Student: Which surface does this 72-residue minibinder cover on its target, a DUF2948 domain-containing protein from Alphaproteobacteria?

The target is: MDIIKLHLFGKDDEDYNVLSSLIQDAAVPISEIKFELIRKQFIIVCSRYVWENKVRNKESMRVVSGVCFDNVLKVKKKNFPPKNSQHILNFLTAKRKENYVELIFSGEIIIKLEGNMISFRIDDLNKEWPTIFSPSHNLN

The starting binder is: GLHPFNFTPKTTAREVYRAFAAALSTYMDMTDPEERRAYREQLLENMEEAAKKNKAAEKFFRIYEDFLRNDQ

Tutor: Binder helices 1 and 3 cover the target's helix from E14 to L22 and its flanking loops, the hydrophobic I4, L6 and L8, and the loop carrying W51 and E52. All structures and outcomes here are computed rather than measured, with each effect drawn from comparing predicted interfaces. Each step makes substitutions in the best design so far, called the reference.

Student: What is the expected affinity change for A13D+K55P?

Tutor: A large decrease. In the reference, binder A13 rests against target N17 and binder K55 against target E14; the variant has no reliable placement. Aspartate brings charge near an acidic stretch, and proline may disrupt helix 3, so either could be responsible.

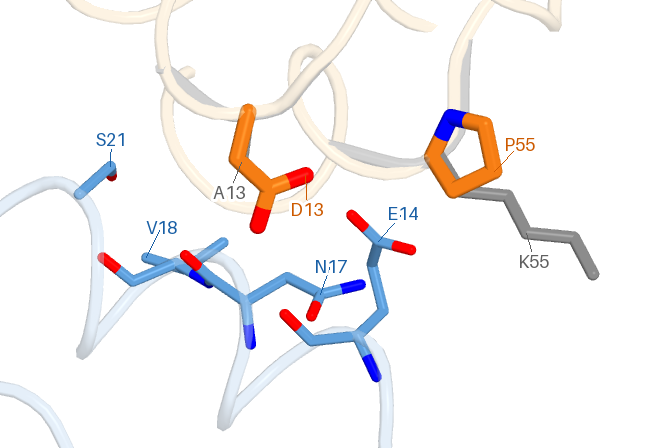
A13D+K55P overlaid on the reference pose, with old side chains gray, new ones orange, and target E14, N17, V18 and S21 blue. Each close-up shows one of several predicted models, with close polar atoms joined by dashes; some don't hold up in repeat predictions, and the text doesn't count them.

Student: Does S25L+F67L hold on to the target more tightly?

Tutor: Seemingly not; its predicted grip loosens greatly. Binder S25 hydrogen-bonds to the backbone of target E52 and K54, and binder F67 lies against target I4. With two leucines, no convincing complex emerges. One may crowd the loop and the other cover I4 less well, but this step cannot separate them.

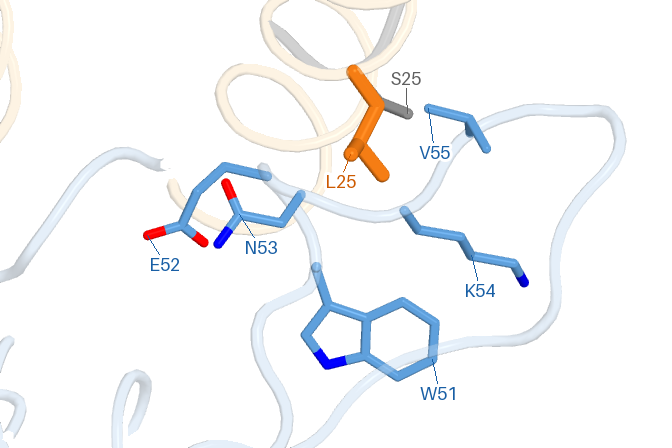
S25L overlaid on the reference pose, beside target W51 through V55.

Student: I only have budget for variants that improve binding. Does H3E+M28L qualify?

Tutor: It qualifies; predicted binding goes up, and this becomes the reference. Binder position 3, in a loop, has no lasting target contact either way. On helix 1, M28 meets target M1, I4, E52 and N53, whereas L28 only grazes D2, I4, E52 and N53. These contacts don't explain the gain, and neither substitution can take sole credit.

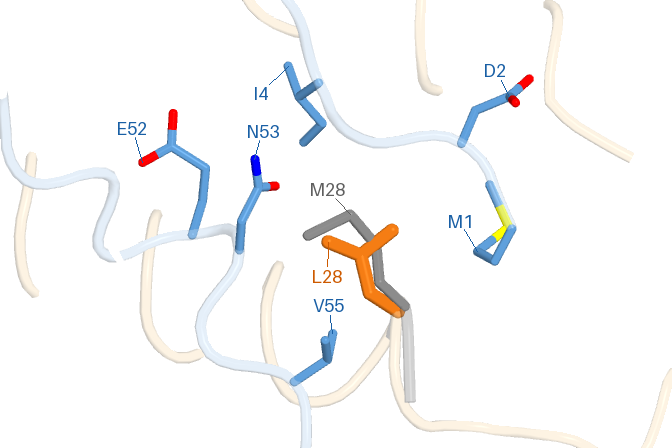
M28L with target M1, D2, I4, E52 and N53.

Student: Is binding lower or higher after A21Q?

Tutor: Much lower, by prediction. Binder A21, on helix 1, sits against target W51 and E52, and with glutamine the binding arrangement becomes uncertain. In this reference there may be too little room for a longer side chain.

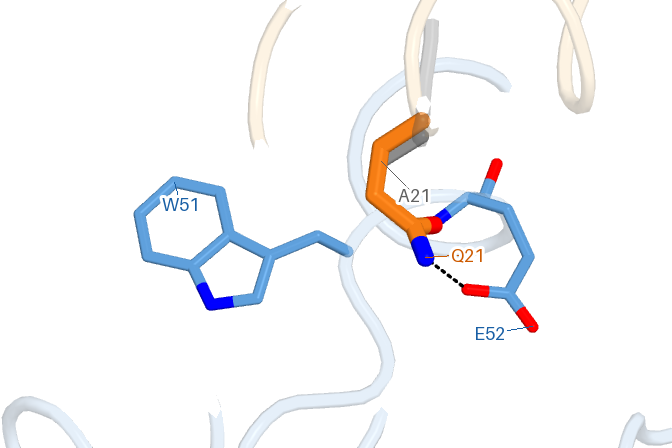
A21Q beside target W51 and E52.

Student: How is affinity expected to change with A21E+A56G?

Tutor: It falls sharply. The binder's A21 touches target W51 and E52, its A56 touches target E14, and replacing both leaves no dependable pose. Glutamate could crowd or repel E52, while glycine could loosen helix 3; their shares are unknown.

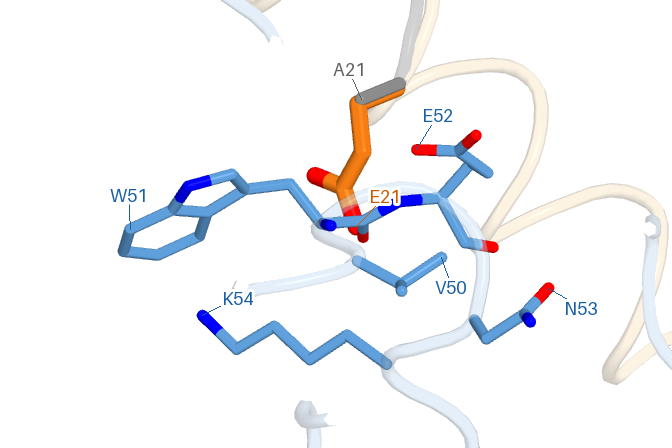
A21E overlaid on the reference pose, near target W51, E52 and N53.

Student: Does K55Y give a tighter hold?

Tutor: Seemingly not; the modelled hold is far weaker. Binder K55, on helix 3, lies along target E14, and the tyrosine variant cannot be placed with confidence. A flexible, positive side chain plausibly suits this acidic edge better than an aromatic ring, although K55 shows no salt bridge.

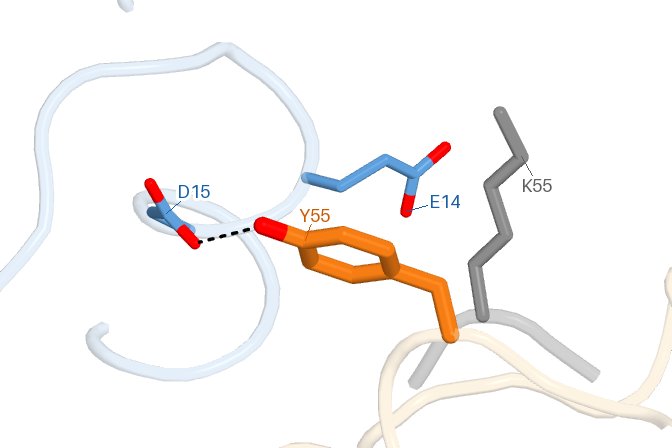
K55Y with target E14 and D15.

Student: Does R36Y earn a place in my budget?

Tutor: It doesn't; predicted binding goes down a long way. Neither arginine nor tyrosine at this position on binder helix 2 keeps a consistent target contact here, so the contacts offer no explanation. An effect on the binder's fold or overall charge is possible.

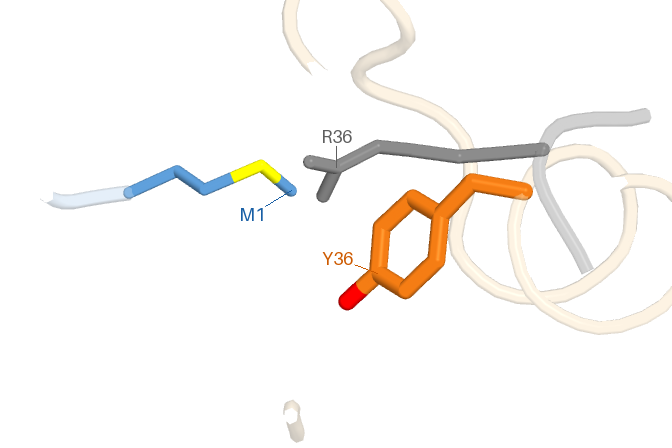
R36Y with target M1.

Student: Is binding lower or higher with A21K+L24N?

Tutor: Far lower, as computed. Binder A21 meets target W51 and E52, and binder L24 meets target I4 and E52; the variant finds no clear binding mode. Lysine may be too long for this setting, and polar asparagine is a poor partner for I4, but neither is tested alone.

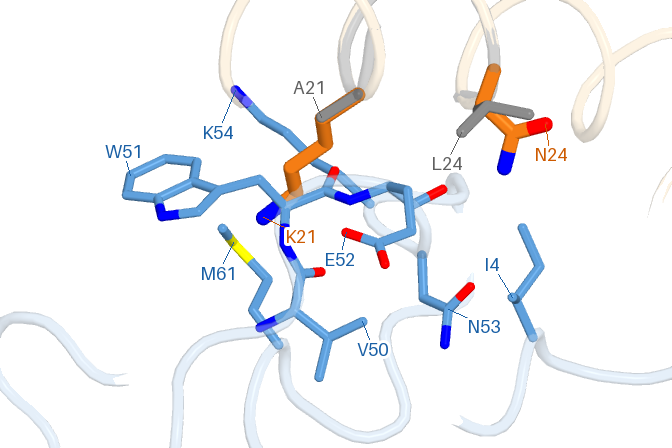
A21K+L24N overlaid on the reference pose, near target I4, W51 and E52.

Student: What affinity change should I expect from A56Q?

Tutor: A predicted decrease. Glutamine on binder helix 3 still touches target E14, as alanine does, and binder S25 even gains packing against target E52. The contacts leave the loss unexplained, though alanine may simply fit more easily against the target's helix.

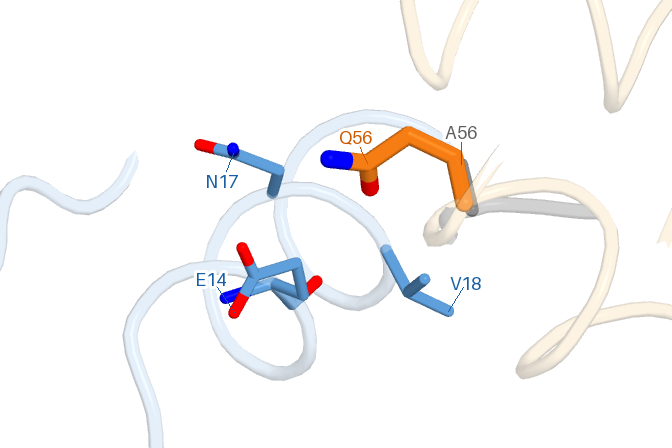
A56Q with target E14, N17 and V18.

Student: Does Y17G grip the target more tightly?

Tutor: Seemingly yes; predicted binding improves, and it becomes the reference. On binder helix 1, Y17 lies against target S21, L22, W51 and E52, hydrogen-bonding to E52 and the W51 backbone. Glycine merely brushes S21. However, binder R18 gains hydrogen bonds to target Q24 and to both the side chain and backbone of S21.

There are costs: binder R14 stops packing on target Q24, and binder L24 and Y64 lose their contacts with target E52. Removing the ring may let helix 1 settle so that the new R18 bonds outweigh these losses.

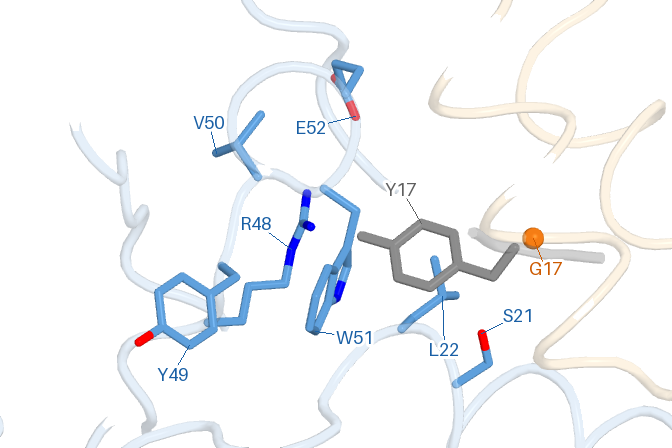
Y17G with target S21, L22, W51 and E52.

Student: Does D29E qualify as an improvement worth paying for?

Tutor: It doesn't; predicted binding is flat, so D29 stays. Either acid at this position on binder helix 1 leans on target R56 and forms a salt bridge with it. The extra methylene seems to add nothing once the charges are paired.

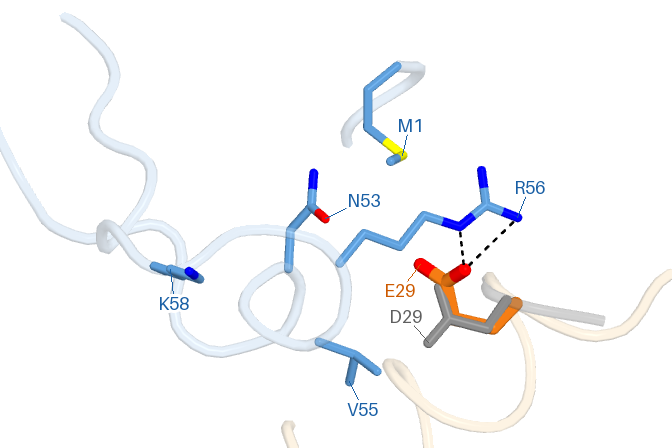
D29E near target N53, R56 and K58.

Student: Does A13Q leave binding lower or higher?

Tutor: Much lower, according to the prediction. Binder A13 now nestles against target N17 and V18, and glutamine leaves the complex poorly defined. The two helices probably approach too closely here for much more than a methyl group.

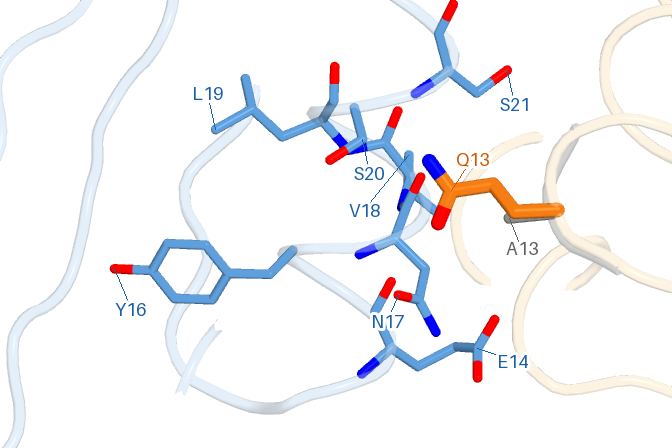
A13Q overlaid on the reference pose, against target N17, V18 and S21.

Student: What is the expected affinity change for A21Q on the present reference?

Tutor: An increase, and it is carried forward. Like alanine, binder Q21 sits against target W51 and E52. Binder R14 regains its packing on target Q24, while binder D29 loses packing on target R56 but keeps the salt bridge.

The same substitution is strongly unfavorable earlier, and the two backgrounds differ only by Y17G. Binder positions 17 and 21 are one helical turn apart, and Y17 touches the same W51 and E52, so its removal plausibly frees room for glutamine.

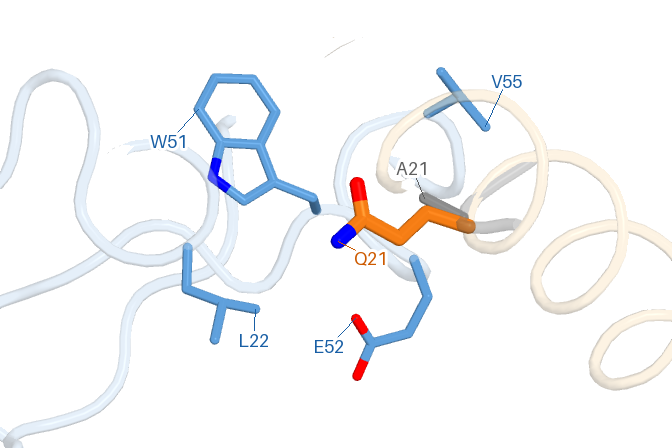
A21Q with target L22, W51, E52 and V55.

Student: Does D29W hold on more firmly?

Tutor: Seemingly not; its computed grip loosens. The binder's tryptophan touches target M1 and R56 and hydrogen-bonds to N53, and binder S25 adds packing on target E52. But the salt bridge to R56 disappears. Since aspartate and glutamate perform alike, negative charge appears to be worth more here than added surface.

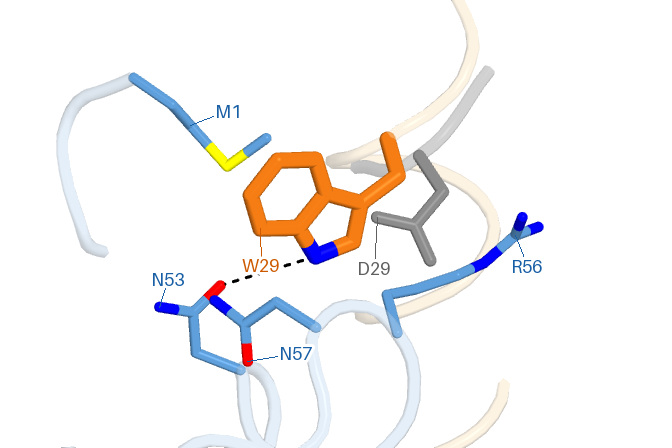
D29W with target M1, N53 and R56.

Student: Should my budget stretch to Y64N?

Tutor: No; predicted binding drops steeply. Y64 on binder helix 3 covers target I4, and with asparagine there is no trustworthy pose. A short polar side chain probably cannot replace the ring's hydrophobic packing, and it may also support the helix less well.

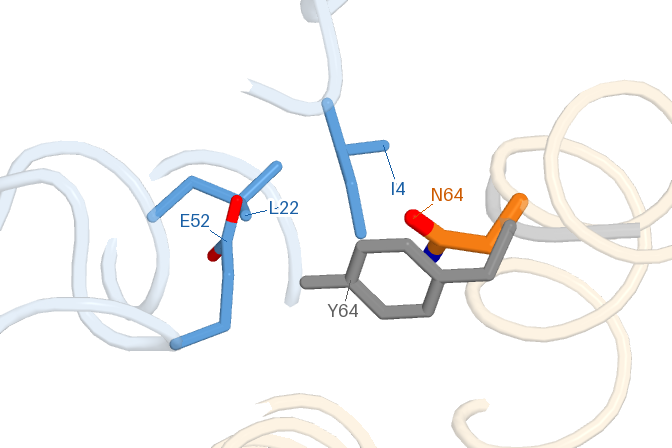
Y64N overlaid on the reference pose, with target I4, L22 and E52.

Student: Is binding lower or higher after F60W?

Tutor: Neither; it is predicted to be essentially the same, and F60 stays. On binder helix 3, both rings cover target V18 and L22, and tryptophan also reaches S21. Meanwhile binder A13 loses target V18, binder R14 loses packing on target Q24, and binder R18 loses a hydrogen bond to target S21. The gain and losses may cancel.

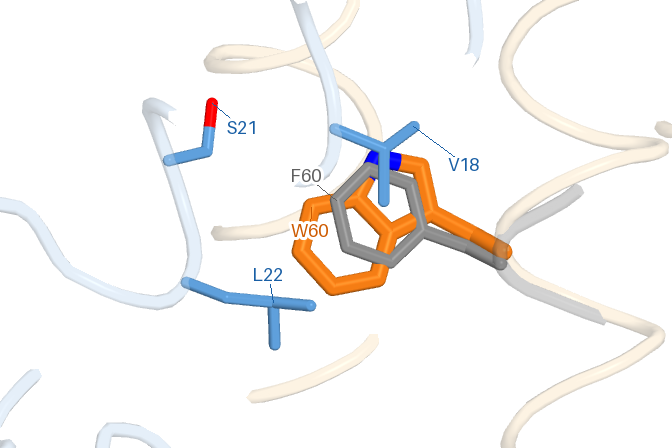
F60W against target V18, S21 and L22.

Student: What is A13V+Q21A expected to do to affinity?

Tutor: Lower it greatly. Binder A13 contacts target N17 and V18, and binder Q21 contacts target W51 and E52; the variant has no settled placement. Restoring A21 gives up a gain, but it also makes this the earlier Y17G reference with only A13V added. That reference has a defined interface, which suggests that branched valine fits poorly at position 13.

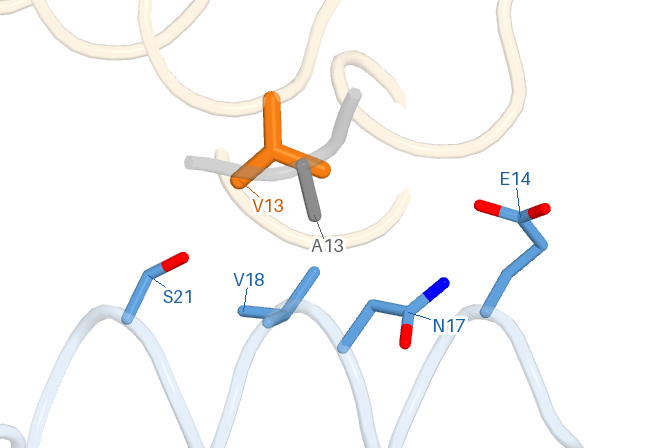
A13V with target E14, N17, V18 and S21.

Student: Does A13Q+F67L cling more tightly?

Tutor: Seemingly not; its modelled grip is far looser. The reference sets binder A13 against target N17 and V18 and binder F67 against target I4, whereas the variant's position is uncertain. A13Q is very unfavorable alone on an earlier reference and could explain this, leaving the effect of F67L unknown.

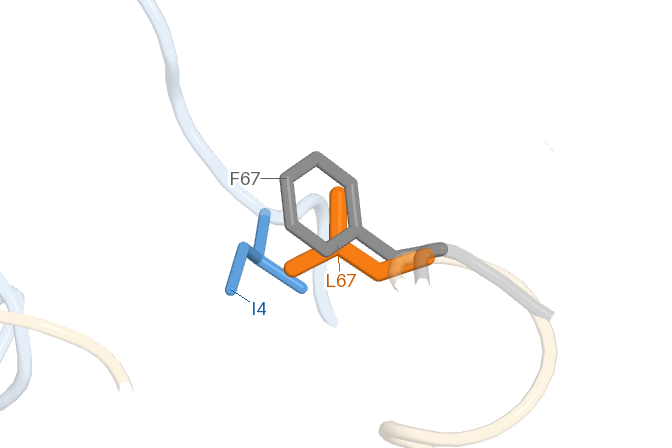
F67L overlaid on the reference pose, beside target I4.

Student: Which design comes out best overall?

Tutor: The one carrying H3E+Y17G+Q21 in place of A21, together with M28L, which in full is H3E+Y17G+A21Q+M28L. It is predicted to bind far better than the start, with a confidently modelled interface. In it, binder L28 rests on target D2, and binder R36 forms a salt bridge with that same residue.

Its sequence is: GLEPFNFTPKTTAREVGRAFQAALSTYLDMTDPEERRAYREQLLENMEEAAKKNKAAEKFFRIYEDFLRNDQ

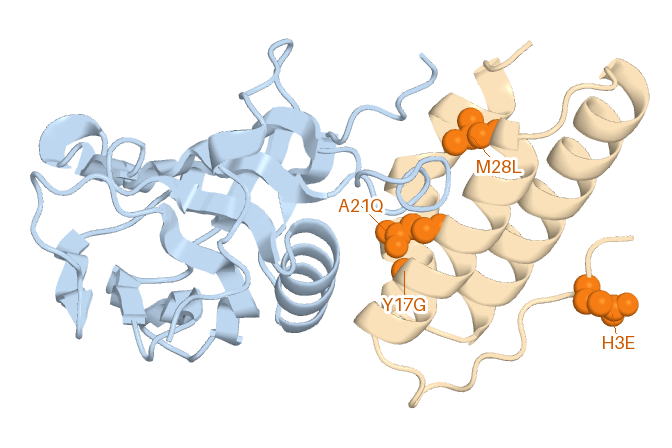
The whole final complex, with the target pale blue, the binder pale orange, and side chains that differ from the start as orange spheres.

Student: So what does this target want from a binder?

Tutor: On binder helix 1, the predictions favor a small alanine at 13 against target N17 and V18, arginines at 14 and 18 hydrogen-bonding to the target's S21 and Q24 patch, and an acid at 29 for target R56. Glutamine at 21 is favored against target W51 and E52 once glycine replaces the binder's Y17.

The best model covers target I4 with binder L24, Y64 and F67, target L6 and L8 with binder I63, and target V18 and L22 with an aromatic ring at 60. It keeps alanine at 56 beside target E14 and pairs binder K59 with target D12 and D15, though I63 and K59 are never varied.

In the binder, the predictions argue against larger side chains at 13 or 56, a long one at 21 alongside Y17, a short polar one at 64, and aromatic replacements for the charged D29, R36 and K55.